Mutating a minibinder against a bacterial glutamate decarboxylase

The target is glutamate decarboxylase from a Bacillota bacterium.

Target sequence: MWKVIYIAPSIHVAKRLKELLTAEGLLVTERALGGGETVSHGPIELLVPKSEAAEAHEILNRMLCSQAMGVRPRG

Starting minibinder: SVVPFSAAPARFDEDGKAVLIILDDDMNPVYEVTVERKDFVLVGEYKEPPAYEVYQVLVDLDGVDYRLTFAEAEDTGDLYLIEAVRLN

The predicted pose of the binder on its target:
Amino acid sequence: MWKVIYIAPSIHVAKRLKELLTAEGLLVTERALGGGETVSHGPIELLVPKSEAAEAHEILNRMLCSQAMGVRPRG
Amino acid sequence: SVVPFSAAPARFDEDGKAVLIILDDDMNPVYEVTVERKDFVLVGEYKEPPAYEVYQVLVDLDGVDYRLTFAEAEDTGDLYLIEAVRLN
């Protein structure tokens, strides 16, 4: 059973995150949002096996929180 | 024009607010902004499981107006930024 853990707005972001999650040992696949084939001009779902979903969420949070620790933009 | 923003996954809290960490094309955090469910405008859906409702909202980031498009997962309430367009 595959679970969606992120939707990337572009193939560039999808590939970056897939590489990072794969380097952490997760099995990651991509799927075009709304079905069909992966395309460079649409949102892309990232999926992992259900058993890895909790770990994937922890890794995503760590990566994004760690990168934000020294930066407090207005907004 | 479409800009290369992404965002960390988010969810609305009990008060209908969600804090977004907006990322640039290199996945560096560049903005932190709070959005409110009352300002979201439903513009579409994806019915294939997992199902998503698609919303748009207007935000001002450092004096520039953007239209953000989100997919909200019906089962979890997770919000994913799927498009950002600079308006001015």

All structures and binding effects here are computed predictions, not laboratory measurements.

What happens when the binder's Y at position 80 becomes R? Predicted binding is sharply reduced. Y80 lies against target strand residues I5, Y6 and I7, whereas the arginine variant cannot be placed reliably on the target. A flexible, charged side chain probably suits this largely nonpolar patch poorly, and the starting design stays.

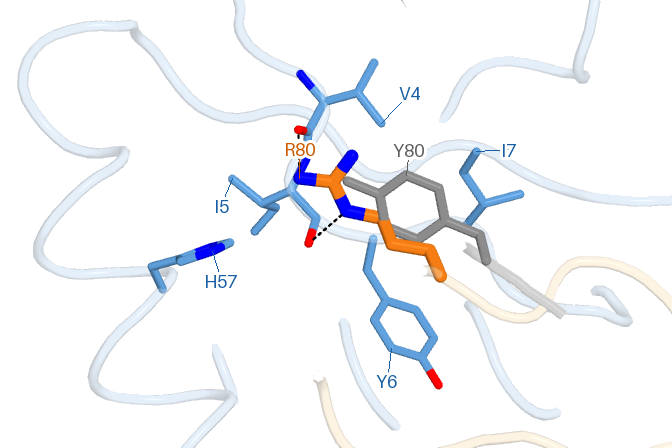
Y to R at position 80, with the old side chain in gray, the new one in orange and target residues including I5, Y6 and I7 in blue. The close-ups each come from a single predicted structure, whose polar contacts are dashed; the text follows the consensus of the predictions, so the two can differ.

How does Y to R at position 52 fare? It leaves predicted binding about the same. Y52 touches the target's I7, L33 and E45 and hydrogen bonds to E45. Arginine keeps the I7 contact and forms a salt bridge with E45, which may make up for losing L33. The tyrosine is kept.

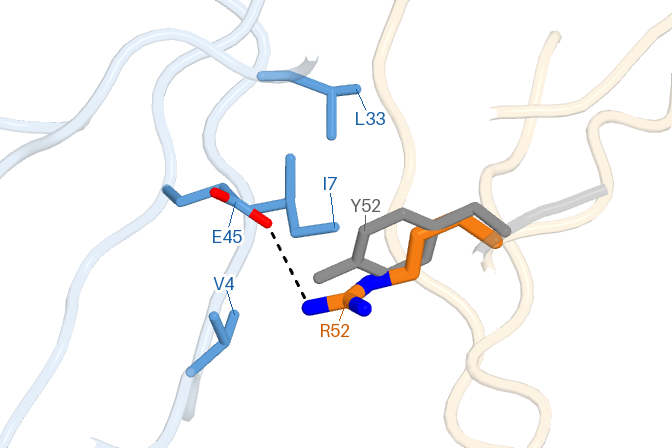
Y to R at position 52, beside target residues I7, L33 and E45.

What does D to E at position 62 do? Predicted binding is reduced, so D62 stays. This loop aspartate only grazes the target's R74, while the longer glutamate rests against R74 and G75 and hydrogen bonds to the G75 backbone. Elsewhere, binder S6 loses contact with target V13, though that may not be the cause.

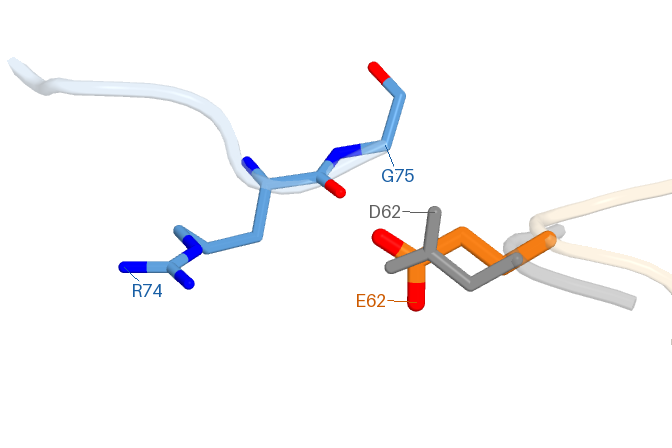
D to E at position 62, with target residues R74 and G75.

And I to R at position 82? Predicted binding is greatly reduced. From its binder strand, I82 nestles against the target's I7, L33 and P43, and with arginine no dependable bound arrangement emerges. Burying a charge among these hydrophobic residues is likely costly. I82 remains.

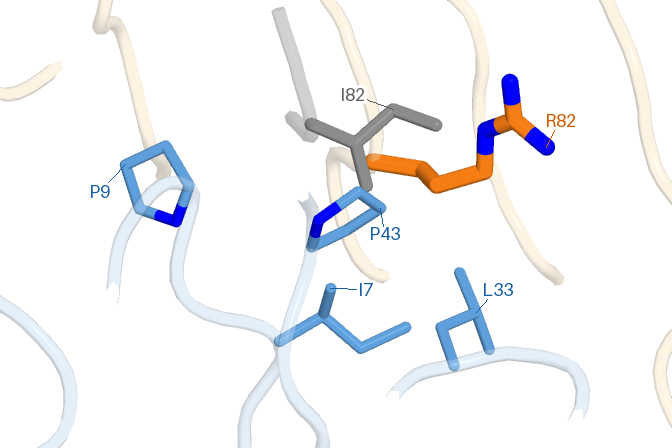
I to R at position 82, with target residues I7, L33 and P43.

What about Y to I at position 80? The result is a large reduction in predicted binding, and Y80 is retained. In place of tyrosine's contacts with target I5, Y6 and I7, there is no trustworthy model of the complex. Since both isoleucine and arginine fail here, the site seems to need something like tyrosine's broad ring, beyond simple hydrophobicity.

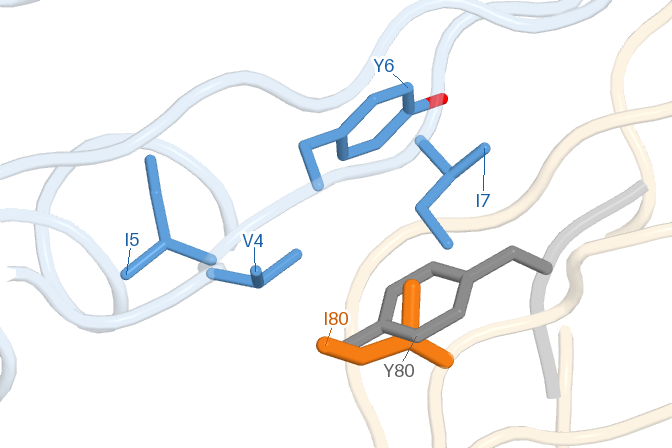
Y to I at position 80, alongside target residues I5, Y6 and I7.

What follows from E to R at position 32? Predicted binding is improved, and this variant becomes the best design so far. The glutamate, on a binder strand, only brushes the target's R72 and R74, and the arginine only brushes V71. These faint contacts do not explain the gain, and charge alone would suggest the opposite result.

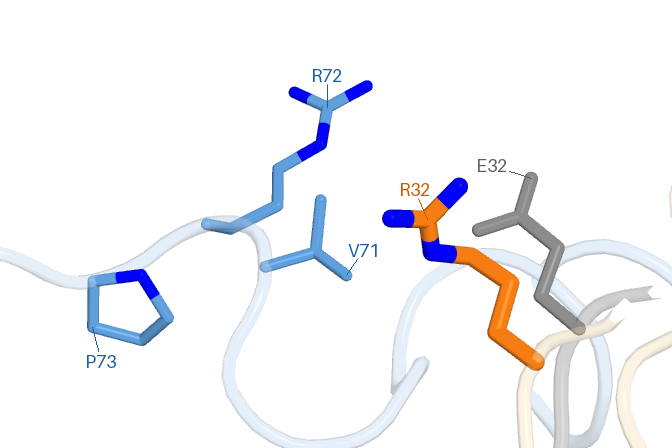
E to R at position 32, near target residues V71, R72 and P73.

With R32 carried forward, what does A to P at position 8 bring? Predicted binding is strongly reduced, so A8 stays. The loop alanine sits against target L64, but proline only skims Y6, L64 and C65. Binder S6 trades target V13 for packing and a hydrogen bond with Y6, and binder D26 gains a salt bridge to target R16. Meanwhile, binder D25 loses its backbone hydrogen bond to target H12, and binder P50 leaves target V4. Proline's rigid backbone may reshape the loop and shift the whole fit.

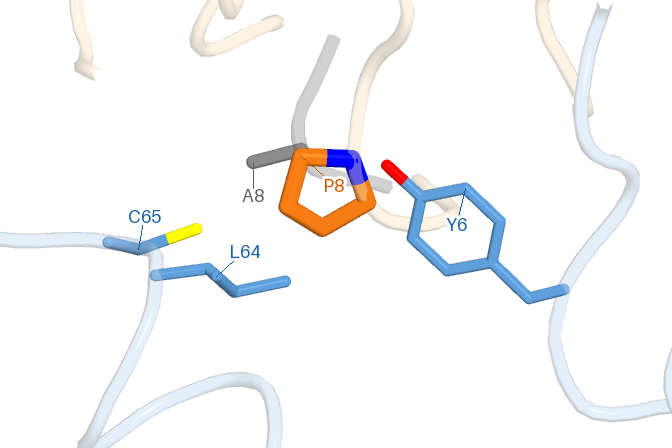
A to P at position 8, with target residues Y6, L64 and C65.

How does Y to Q at position 52 compare? Predicted binding is reduced, and the mutation is dropped. Glutamine still touches target I7 but gives up tyrosine's L33 contact and hydrogen bond to E45. Binder D25 also loses a hydrogen bond to target H12. Arginine at 52 lacks the L33 contact too, yet is tolerated, which suggests that engaging E45 matters.

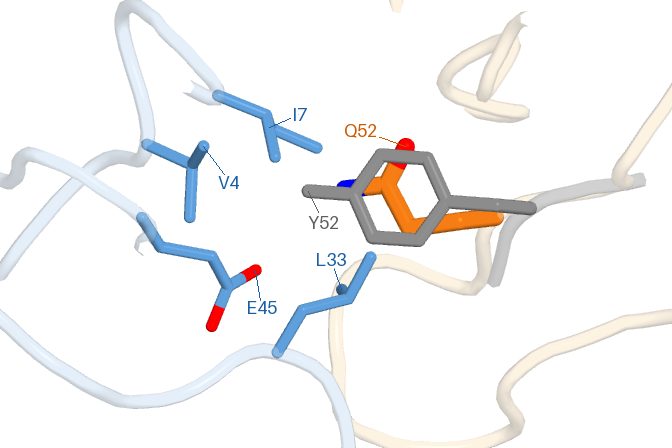
Y to Q at position 52, beside target residues I7, L33 and E45.

What is the effect of L to Y at position 23? Predicted binding is much reduced. The strand leucine lightly touches L64 on a target helix, whereas tyrosine presses against it and hydrogen bonds to its backbone. However, binder M27 loses contact with target V13, so the bulkier ring may disturb the neighboring fit. L23 is kept.

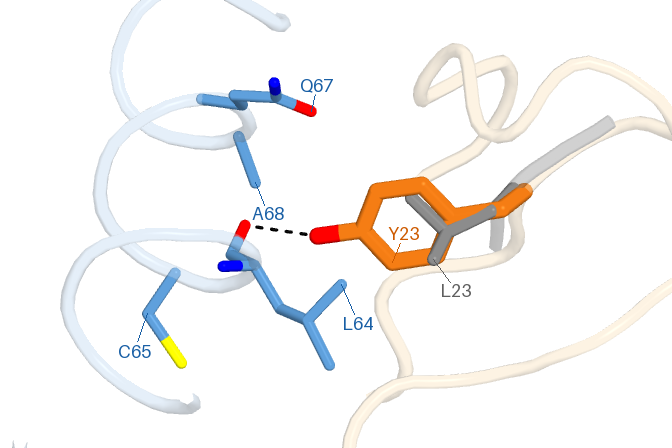
L to Y at position 23, with target residues L64, C65, Q67 and A68.

What about R to D at position 32? This reduces predicted binding, so R32 stays. Arginine's glancing contact with target V71 gives way to no lasting contact, and binder M27 slips off target V13. So little contact at position 32 leaves the reason unclear.

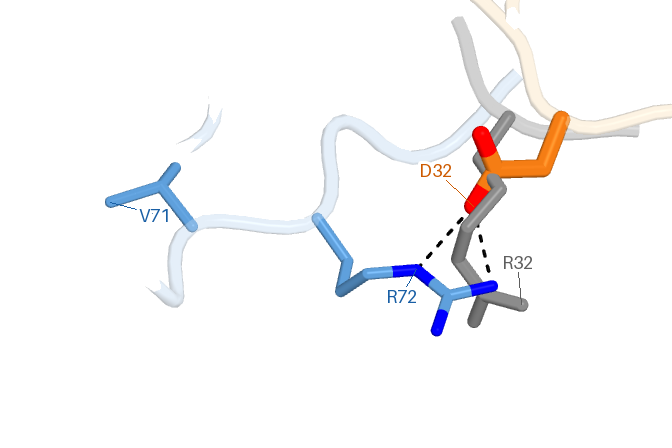
R to D at position 32, near target residues V71 and R72.

Does D to S at position 25 make a difference? Predicted binding is essentially unchanged, and D25 is retained. Serine preserves this loop's backbone hydrogen bond to target H12 but loses the one from the side chain, which therefore appears dispensable.

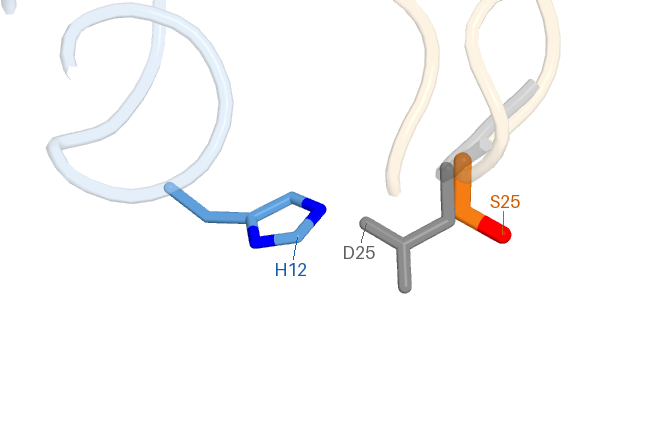
D to S at position 25, with target residue H12.

How does the design respond to P to K at position 29? Its predicted binding is sharply reduced. The loop proline rests on the target's Q67, A68 and M69, while lysine finds no stable partner. Binder L23 and V30 pick up target A68, binder D25 exchanges its hydrogen bonds to target H12 for a salt bridge to R16, and binder M27 loses target V13. The compact, rigid proline probably keeps this loop seated, and it stays.

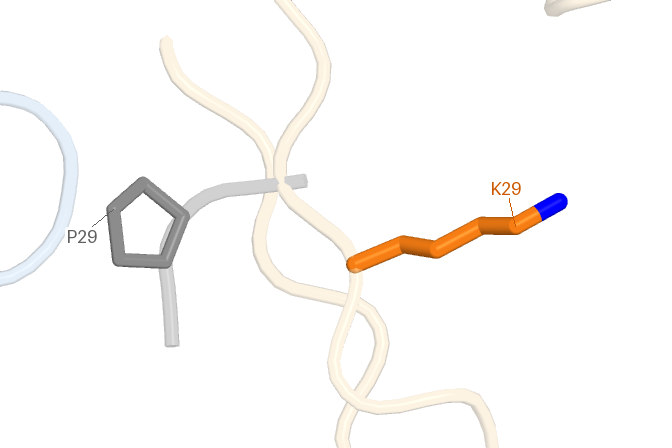
P to K at position 29, with the old binder overlaid on the new pose and no target residue near enough to draw.

What comes of D to S at position 26? There is no appreciable change in predicted binding. The loop aspartate only grazes target R16, and serine makes no persistent contact, so there seems little to lose. Binder D25 also sheds its side-chain hydrogen bond to target H12. D26 remains.

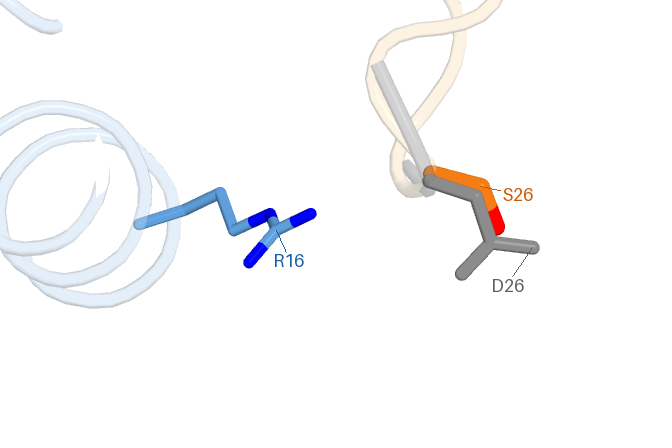
D to S at position 26, with target residue R16.

And P to D at position 50? Predicted binding is improved, making this the best design so far. The loop gives up proline's contact with target V4 for a salt bridge with target R31, and binder P49 now settles against R31 too. These gains plausibly outweigh placing an acid near the target's negatively charged E45 and losing the side-chain hydrogen bond from binder D25 to target H12.

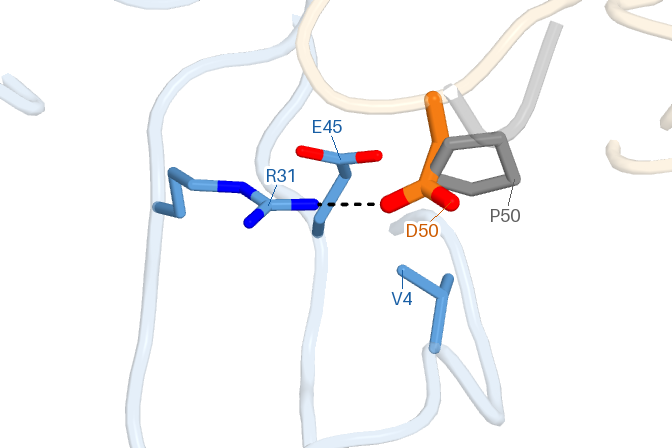
P to D at position 50, with target residues V4, R31 and E45.

With R32 and D50 in place, what does S to A at position 6 do? Predicted binding holds about level, and S6 is kept. Both small side chains lie against the target's P9 and V13, suggesting that serine's hydroxyl adds little in this loop.

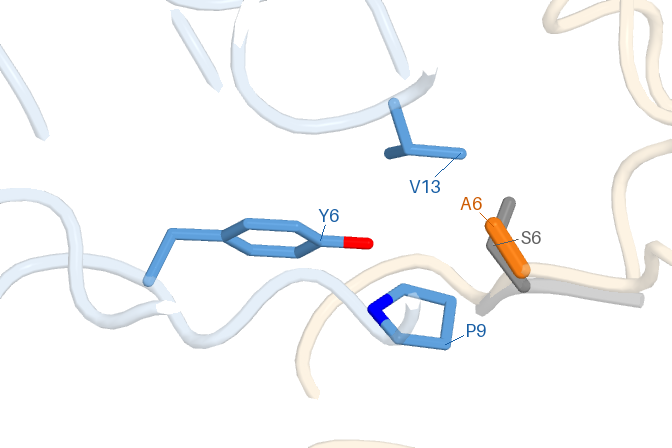
S to A at position 6, beside target residues Y6, P9 and V13.

What happens with R to E at position 32, restoring the starting residue? Predicted binding is reduced, so R32 stays. Here arginine just skims target M69, and glutamate just skims V71 and P73. Arginine fares better than an acid in each comparison, although the contacts do not show why.

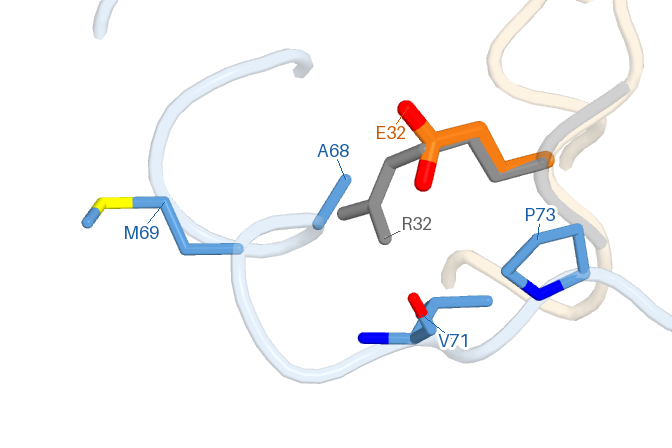
R to E at position 32, near target residues M69, V71 and P73.

The best design overall combines E to R at position 32 with P to D at position 50. Its predicted binding is greatly improved over the start, and its interface is modelled with confidence.

Final minibinder: SVVPFSAAPARFDEDGKAVLIILDDDMNPVYRVTVERKDFVLVGEYKEPDAYEVYQVLVDLDGVDYRLTFAEAEDTGDLYLIEAVRLN

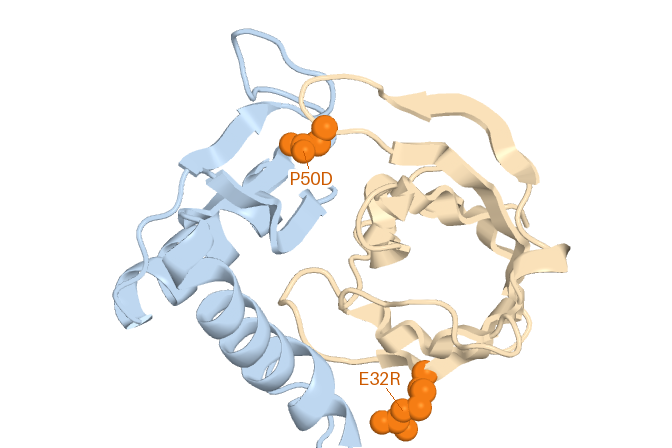
The final complex, with the target in pale blue, the binder in pale orange and side chains that differ from the start as orange spheres.

Against this target, the predictions favor a binder that covers the nonpolar surface around the target's I5, Y6, I7 and L33, using tyrosine at position 80 and a hydrophobic side chain such as isoleucine at 82. Nearby, they favor a residue at 52 that engages target E45, either tyrosine or arginine, and aspartate at 50 to pair with target R31. Along the target's helices, they favor a small alanine at 8, leucine at 23 and proline at 29, with binder M27 staying against target V13, although M27 itself is untested. Arginine is preferred to an acid at 32, while positions 6, 25 and 26 tolerate the small replacements tried.

The changes to avoid are arginine at 80 or 82, isoleucine at 80, glutamine at 52, proline at 8, tyrosine at 23, lysine at 29 and glutamate at 62. As positions 23 and 62 show, a new hydrogen bond can come with weaker predicted binding, so each mutation is best judged across the whole interface.